Scientist: The starting design is a 91-residue minibinder with this sequence: SDFFDMLNKKQSLELLRQLKRIINALIKEAEAIGDPSKATKQYIKRLKAIRGVINDVLAEGEKLEPDFLAHFLRQNIKNLTEAIIKYAASQ

Its target is a bacterial toxin 44 domain-containing protein from Weeksellaceae, possibly just one domain of it: MNELKIQIPEGFQIGAFDKVTGVVKFEAKPKDIKERIKTFNDVLNYHGIKYEDYEYECTSMTDDEIAYKQLKLIVSALNEGWVPDWDNSNQCKYYAWFRMGSSGSGFSFGGYGYDFSGSHVGSRLCFKNRDLAEYAGKQFLTIYQRFFTL

Co-folded model of the target and the binder:
């Protein structure tokens, strides 16, 4: 049994191997979704949504309705196609948790929660893991605030 | 404000360690069952998932805020209780 160990350049992975020539081609590894999604504009780009089309869809919406629309797009992008399976009671569904505050500083990021078969936030606002829930809650805090508060 | 909101960080973390000990005992008991049913296998898997979530928080320790730890305790007690009730109902 013959093996060849090759050095893979940092940040790359094997993209192709030509069996005739023996040529190995490298391609850049896909970036972590959190490196790709930092602003809401990044979310629109992820979905291939033109800003003008998004803006048209927001016509006549209230601020909280727009925030909910934004959150659905954010969560969908960060989940990269993952959707909750509520019939799988062994699957954790994670969500961002916030301090609602009554006076002074007000709304702030508090952490995360999780459920197996119930939900405080519903299918559209839960995440496949803790890391994404906490990232979203911190990175898009102002949008969560517009959704959760008056 | 309930019982959990009255705890300091050290007390909250100790309760999480106690929950973990209870979960470990439940897993050991369930894994000892010969020819386990699908319900028993699902129960063990869920207990291990809860334990994993608790371990992640215990690893952060006293860096976490008391209000989050109180929230987290409530969540894990609820999720553990539901797992136990669902398993008991399947028997």
């Amino acid at each position: 049994m013959n093996e060849l160990k090759i050095q893979i350049p940092e940040g790359f992975q094997i993209g192709a191997f030509d069996k005739v020539t023996g040529v190995v081609k490298f391609e850049a590894k896909p970036k972590d979704i959190k490196e790709r999604i930092k602003t809401f504009n990044d979310v629109l780009n992820y979905h291939g949504i033109k800003y003008e089309d998004y803006e048209y869809e927001c016509t006549s919406m209230t601020d909280d309705e727009i925030a909910y629309k934004q959150l659905k797009l954010i969560v969908s992008a960060l989940n990269e196609g993952w959707v909750p399976d509520w019939d799988n009671s062994n699957q954790c569904k994670y969500y961002a948790w916030f301090r609602m505050g009554s006076s002074g500083s007000g709304f702030s990021f508090g952490g995360y929660g999780y459920d197996f078969s119930g939900s405080h936030v519903g299918s559209r606002l839960c995440f496949k893991n803790r890391d994404l829930a906490e990232y979203a809650g911190k990175q898009f805090l102002t949008i969560y605030q517009r959704f959760f508060t008056l | 404000s309930d019982f959990f909101d009255m705890l300091n960080k050290k007390q909250s973390l100790e309760l999480l360690r106690q929950l973990k000990r209870i979960i470990n005992a439940l897993i050991k008991e369930a894994e000892a069952i010969g020819d386990p049913s699908k319900a028993t296998k699902q129960y063990i898997k869920r207990l291990k998932a809860i334990r994993g979530v608790i371990n992640d928080v215990l690893a952060e320790g006293e860096k976490l805020e008391p209000d989050f730890l109180a929230h987290f305790l409530r969540q894990n007690i609820k999720n553990l209780t539901e797992a136990i009730i669902k398993y008991a109902a399947s028997q």

How does the binder sit?

Colleague: Its second and third helices lie across the target's strands and neighbouring loops. Helix 2 runs from the target's Ser89 and Asn90, past Phe116, Tyr114 and Tyr112, to Arg130. Helix 3 covers the target's Trp97 and forms hydrogen bonds to the backbone of Tyr112 and Tyr114. All structures and outcomes here are computed predictions, unconfirmed by experiment.

Scientist: What does E60R do?

Colleague: It ranks about level with the start, which remains the parent, the design to beat. Glu60 in helix 2 forms a salt bridge with the target's Arg130. Arginine puts a like charge there but pairs with the target's Glu134, while the binder's Asp56 takes over Arg130. These changes may cancel out.

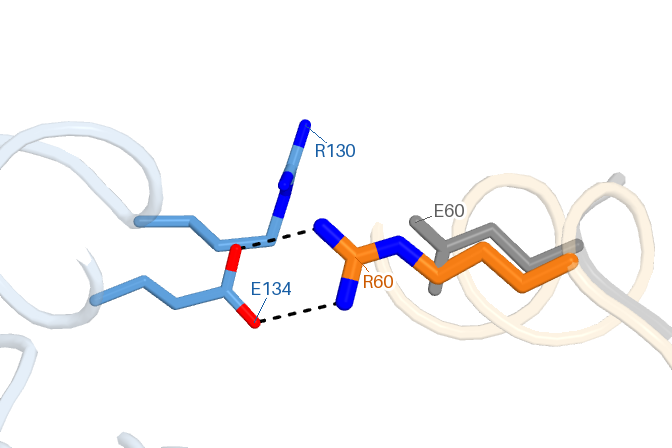
E60R, with the old side chain in gray, the new one in orange, and target residues Arg130 and Glu134 in blue. The close-ups each come from a single predicted structure, whose polar contacts are dashed; the text follows the consensus of the predictions, so the two can differ.

Scientist: And N79H, in helix 3?

Colleague: Computed binding goes up, and this becomes the parent. Like asparagine, histidine hydrogen-bonds to the backbone of the target's Tyr114 and rests against Tyr114 and Phe116. Its ring may fit those aromatic neighbours better, though the contacts alone don't explain the gain. The binder's Lys78 even loses its salt bridge to the target's Asp115.

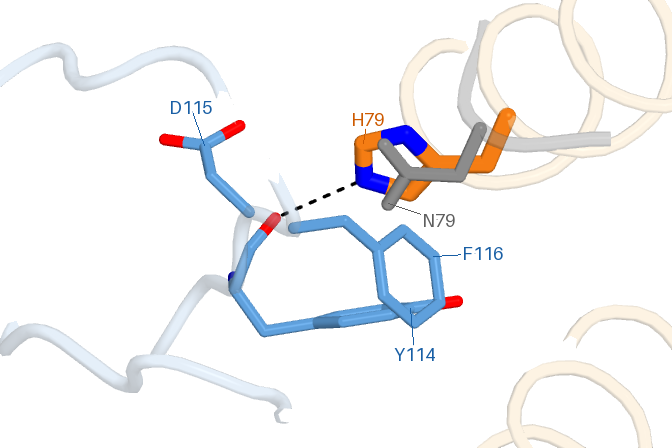
N79H beside target residues Tyr114, Asp115 and Phe116.

Scientist: How does D56P/F68S fare?

Colleague: It comes out behind in the prediction. Phe68 in helix 3 lies against the target's Trp97, Gly111 and Tyr112, and serine trades that for a hydrogen bond to the Gly110 backbone. The binder's His71 also loses its hydrogen bond to Trp97. Position 56 hardly reaches the target either way, but proline could distort helix 2, so either substitution may be responsible.

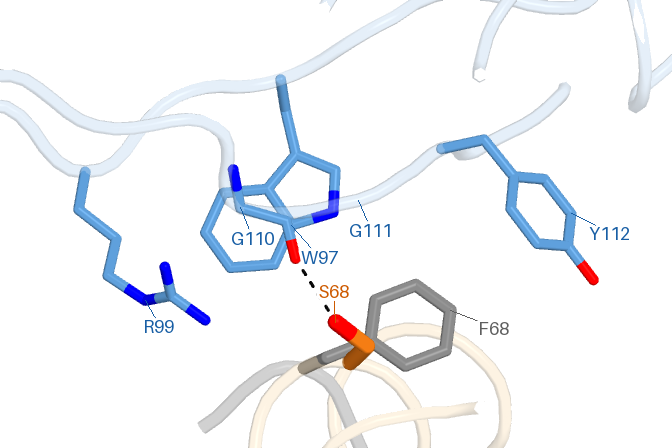
F68S with target residues Trp97, Gly110, Gly111 and Tyr112.

Scientist: What about I50F?

Colleague: That is expected to be a far weaker binder. Both side chains contact the target's Phe116 from helix 2, so the contacts give no clear reason. Perhaps the rigid, bulkier ring fits poorly in the available space.

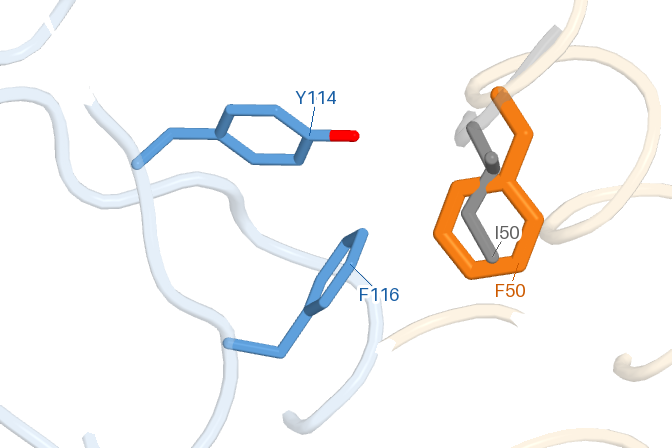
I50F near target residues Tyr114 and Phe116.

Scientist: What happens with R46K/K86A?

Colleague: Computed binding is essentially unchanged, so the parent stays. In helix 2, lysine keeps Arg46's hydrogen bond to the backbone of the target's Ser89 and its contact with Phe116, but drops the other hydrogen bonds to Ser89 and Asn90. Lys86 in helix 3 only grazes Ser89 in this parent, so alanine probably has little to lose.

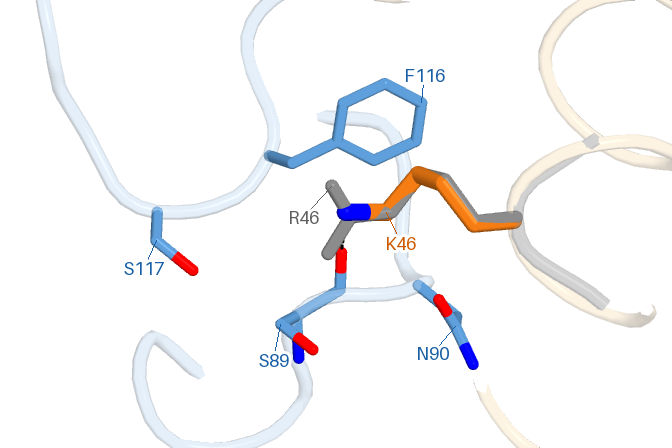
R46K with target residues Ser89, Asn90 and Phe116.

Scientist: And A49T/K86S?

Colleague: This design ranks better, and both substitutions carry forward. Position 49 in helix 2 touches the target's Phe116 as either alanine or threonine, though the larger side chain may cover the ring more fully. Ser86 makes no lasting contact with the target. This pair alone can't tell us which substitution matters.

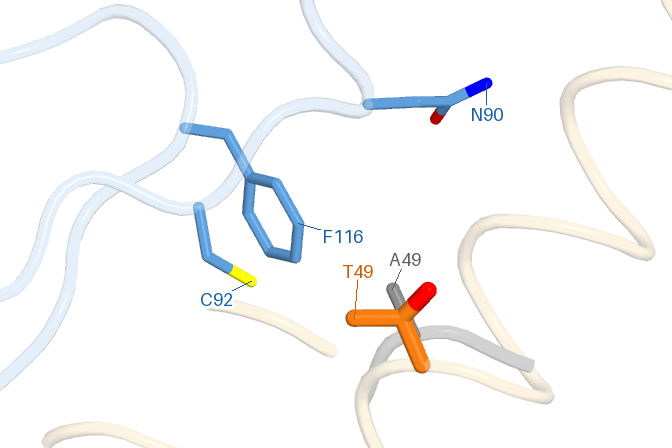
A49T among target residues Asn90, Cys92 and Phe116.

Scientist: What if S86K puts the lysine back?

Colleague: The result is about a tie, and the parent keeps Ser86. Lysine again skims the target's Ser89, while the binder's Gln42 and Arg46 lose some contact with that loop. Since the advantage survives with lysine restored, Thr49 is its likely source.

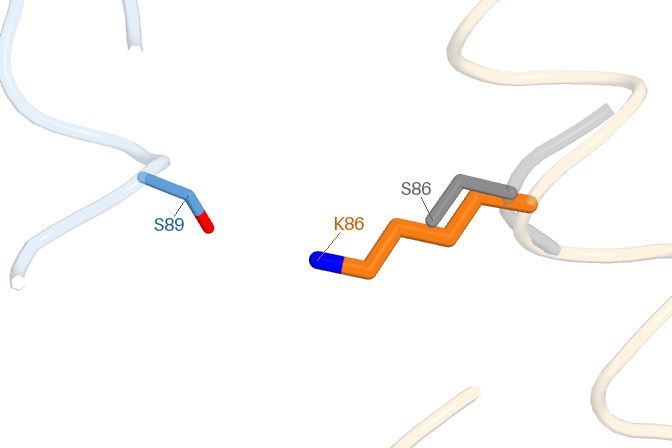
S86K near the target's Ser89.

Scientist: How does I50M/F68N compare?

Colleague: Computed binding goes down sharply. Met50 reaches the target's Tyr114 as well as Phe116. Asn68 hydrogen-bonds to the target's Arg99 and Gly110 backbone, but gives up the ring's contacts with Trp97, Gly111 and Tyr112. As with serine, polar bonds may be poor compensation for aromatic packing. Still, position 50 has also proved sensitive, so the blame can't be divided.

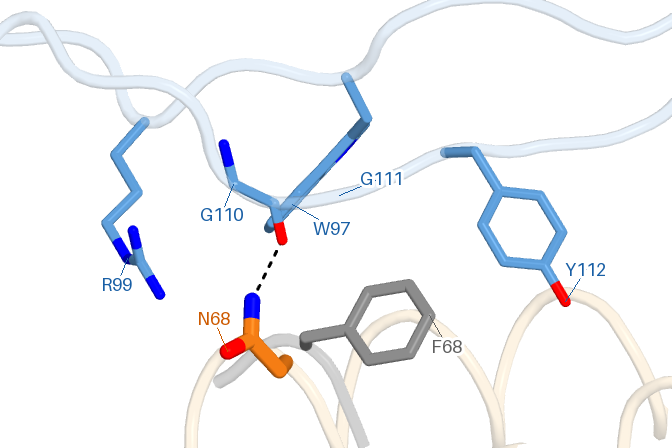
F68N with target residues Trp97, Arg99, Gly110 and Tyr112.

Scientist: What about V53M/E60Q, both in helix 2?

Colleague: It ranks alongside the parent and isn't kept. Val53 touches the target's Tyr112 and Tyr114, whereas the longer methionine meets Cys92, Tyr94 and Tyr114. Gln60 loses the salt bridge to the target's Arg130, and the binder's Asp56 again picks it up. This looks like an even exchange of contacts.

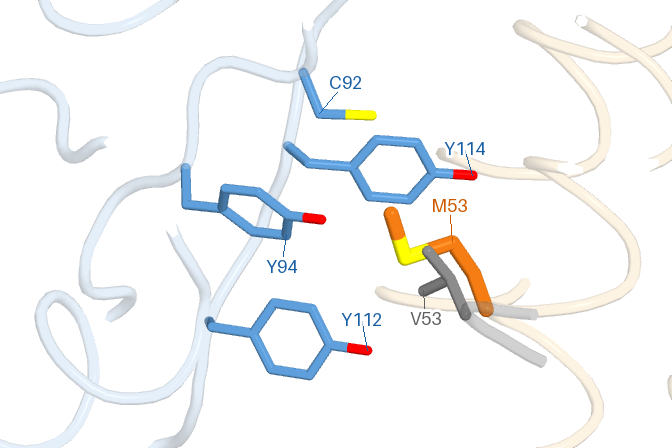
V53M amid target residues Cys92, Tyr94, Tyr112 and Tyr114.

Scientist: And I50V?

Colleague: The prediction hardly moves, so Ile50 stays. Valine still meets the target's Phe116, although the binder loses some contacts with Ser89 and Asn90. The site seems to accept a smaller branched side chain much more readily than phenylalanine.

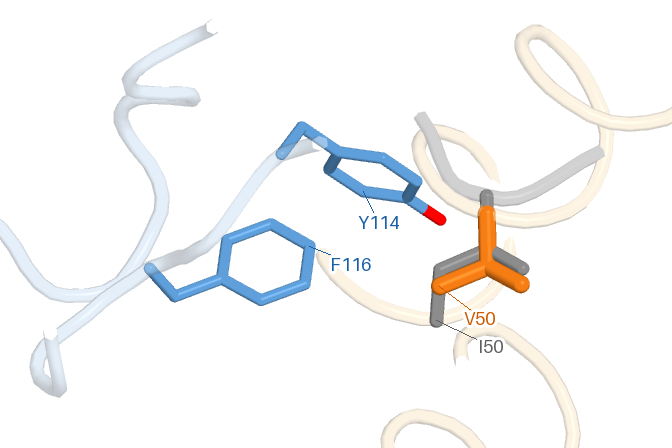
I50V beside target residues Tyr114 and Phe116.

Scientist: What does H79Y do?

Colleague: It is expected to bind about as well as the parent, which retains histidine. Tyrosine preserves the hydrogen bond to the target's Tyr114 backbone and the packing against Tyr114 and Phe116. It adds a hydrogen bond to Asp115, while contacts around the target's Asn90 rearrange. With both rings doing similarly, ring shape may be what counts here.

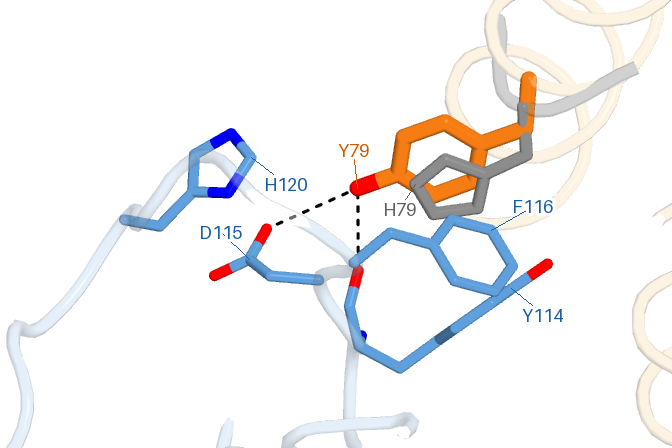
H79Y with target residues Tyr114, Asp115, Phe116 and His120.

Scientist: How about K45R, in helix 2?

Colleague: There is no real difference by the score, and the parent stands. Lys45 leans against the target's Asn90, while arginine scarcely reaches it, and the binder's Gln42 loses its backbone hydrogen bond there. The lysine's contact may therefore be worth little.

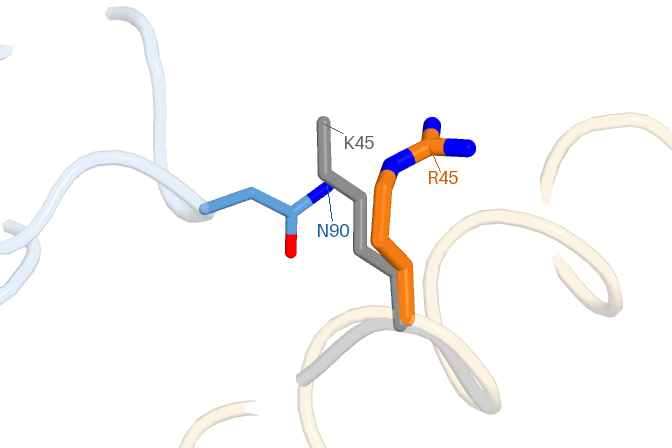
K45R near the target's Asn90.

Scientist: And K45E?

Colleague: That comes out ahead in the prediction and becomes the parent. Glutamate keeps the contact with the target's Asn90 and adds a hydrogen bond to it. A carboxylate can accept a bond from asparagine's amide, which lysine and arginine side chains cannot, and that plausibly explains the order of the three.

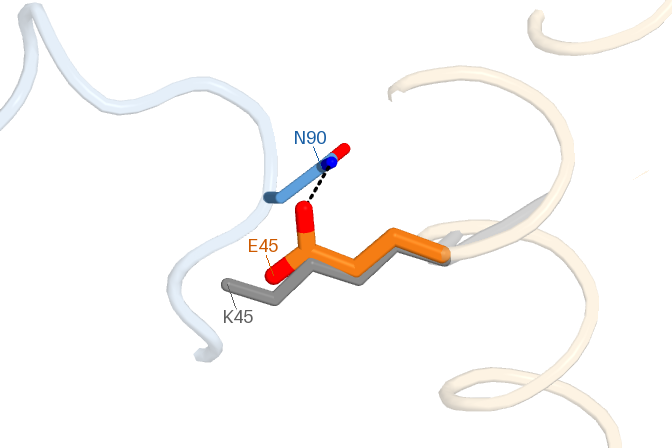
K45E near the target's Asn90.

Scientist: What comes of D56E?

Colleague: Computed binding holds steady, so Asp56 stays. The longer glutamate turns a marginal contact with the target's Arg130 into a salt bridge. The binder's Glu60 already pairs with that arginine, so another partner may add little.

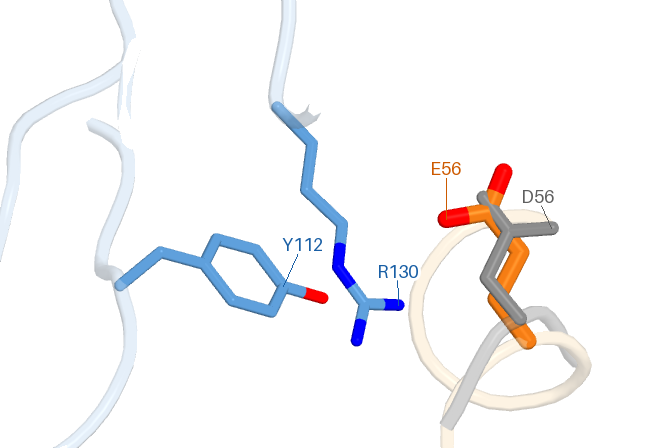
D56E with target residues Tyr112 and Arg130.

Scientist: And V53A/E65I?

Colleague: It ranks neither better nor worse, leaving the parent in place. Alanine still touches the target's Tyr114. Position 65, in a binder loop, only brushes the target's Arg99, and also Gly110 as isoleucine. The target's Tyr112 loses contact with the binder's Val57 but gains Phe72, which may compensate.

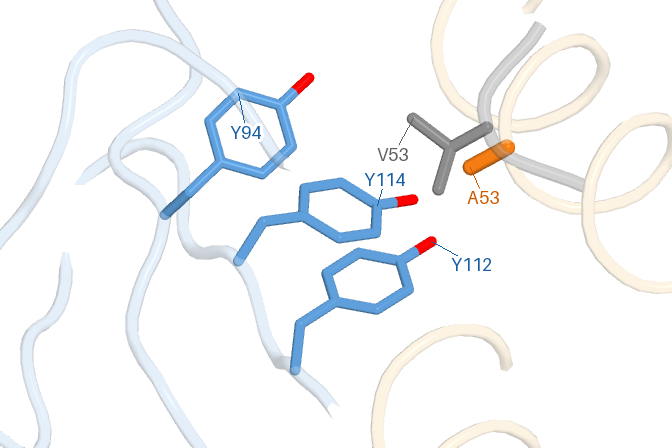
V53A beside target residues Tyr94, Tyr112 and Tyr114.

Scientist: Which design is best overall?

Colleague: The one carrying K45E/A49T/N79H/K86S. It ranks far better than the start, and its interface is predicted with confidence. Its sequence is: SDFFDMLNKKQSLELLRQLKRIINALIKEAEAIGDPSKATKQYIERLKTIRGVINDVLAEGEKLEPDFLAHFLRQNIKHLTEAIISYAASQ

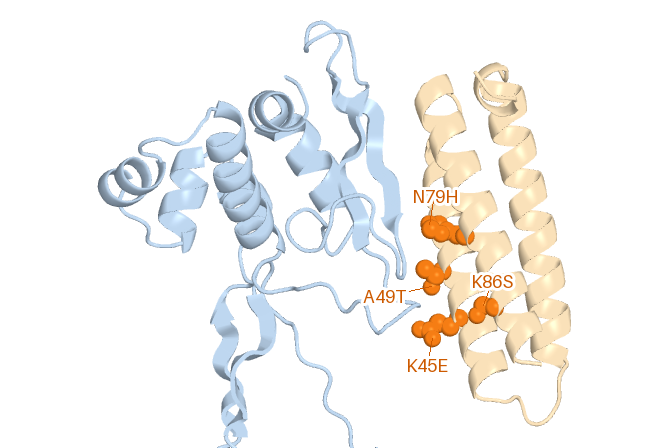
The whole final complex, with the target in pale blue, the binder in pale orange, and side chains that differ from the start as orange spheres.

Scientist: So what does this target want from a binder?

Colleague: The predictions favor close coverage of its aromatic residues, edged with hydrogen bonds. Around the target's Phe116 and Tyr114, that means histidine or tyrosine at binder position 79, probably threonine at 49, and isoleucine or valine at 50. At the target's Ser89 and Asn90 loop, they favor glutamate at binder position 45, beside arginine or lysine at 46.

Along the strands, the best design keeps its Phe68 against the target's Trp97 and Tyr112. The binder's His71, Gln75 and Asn76 supply hydrogen bonds, and its Asp67 pairs with the target's Arg99, though no substitution tests those four. Binder positions 53, 60, 65 and 86 appear tolerant, and an extra salt bridge to the target's Arg130 brings no predicted gain.

The clearest thing to avoid is phenylalanine at 50. The predictions also argue against small polar residues at 68, proline at 56 and methionine at 50, with less certainty because each appears only alongside another substitution.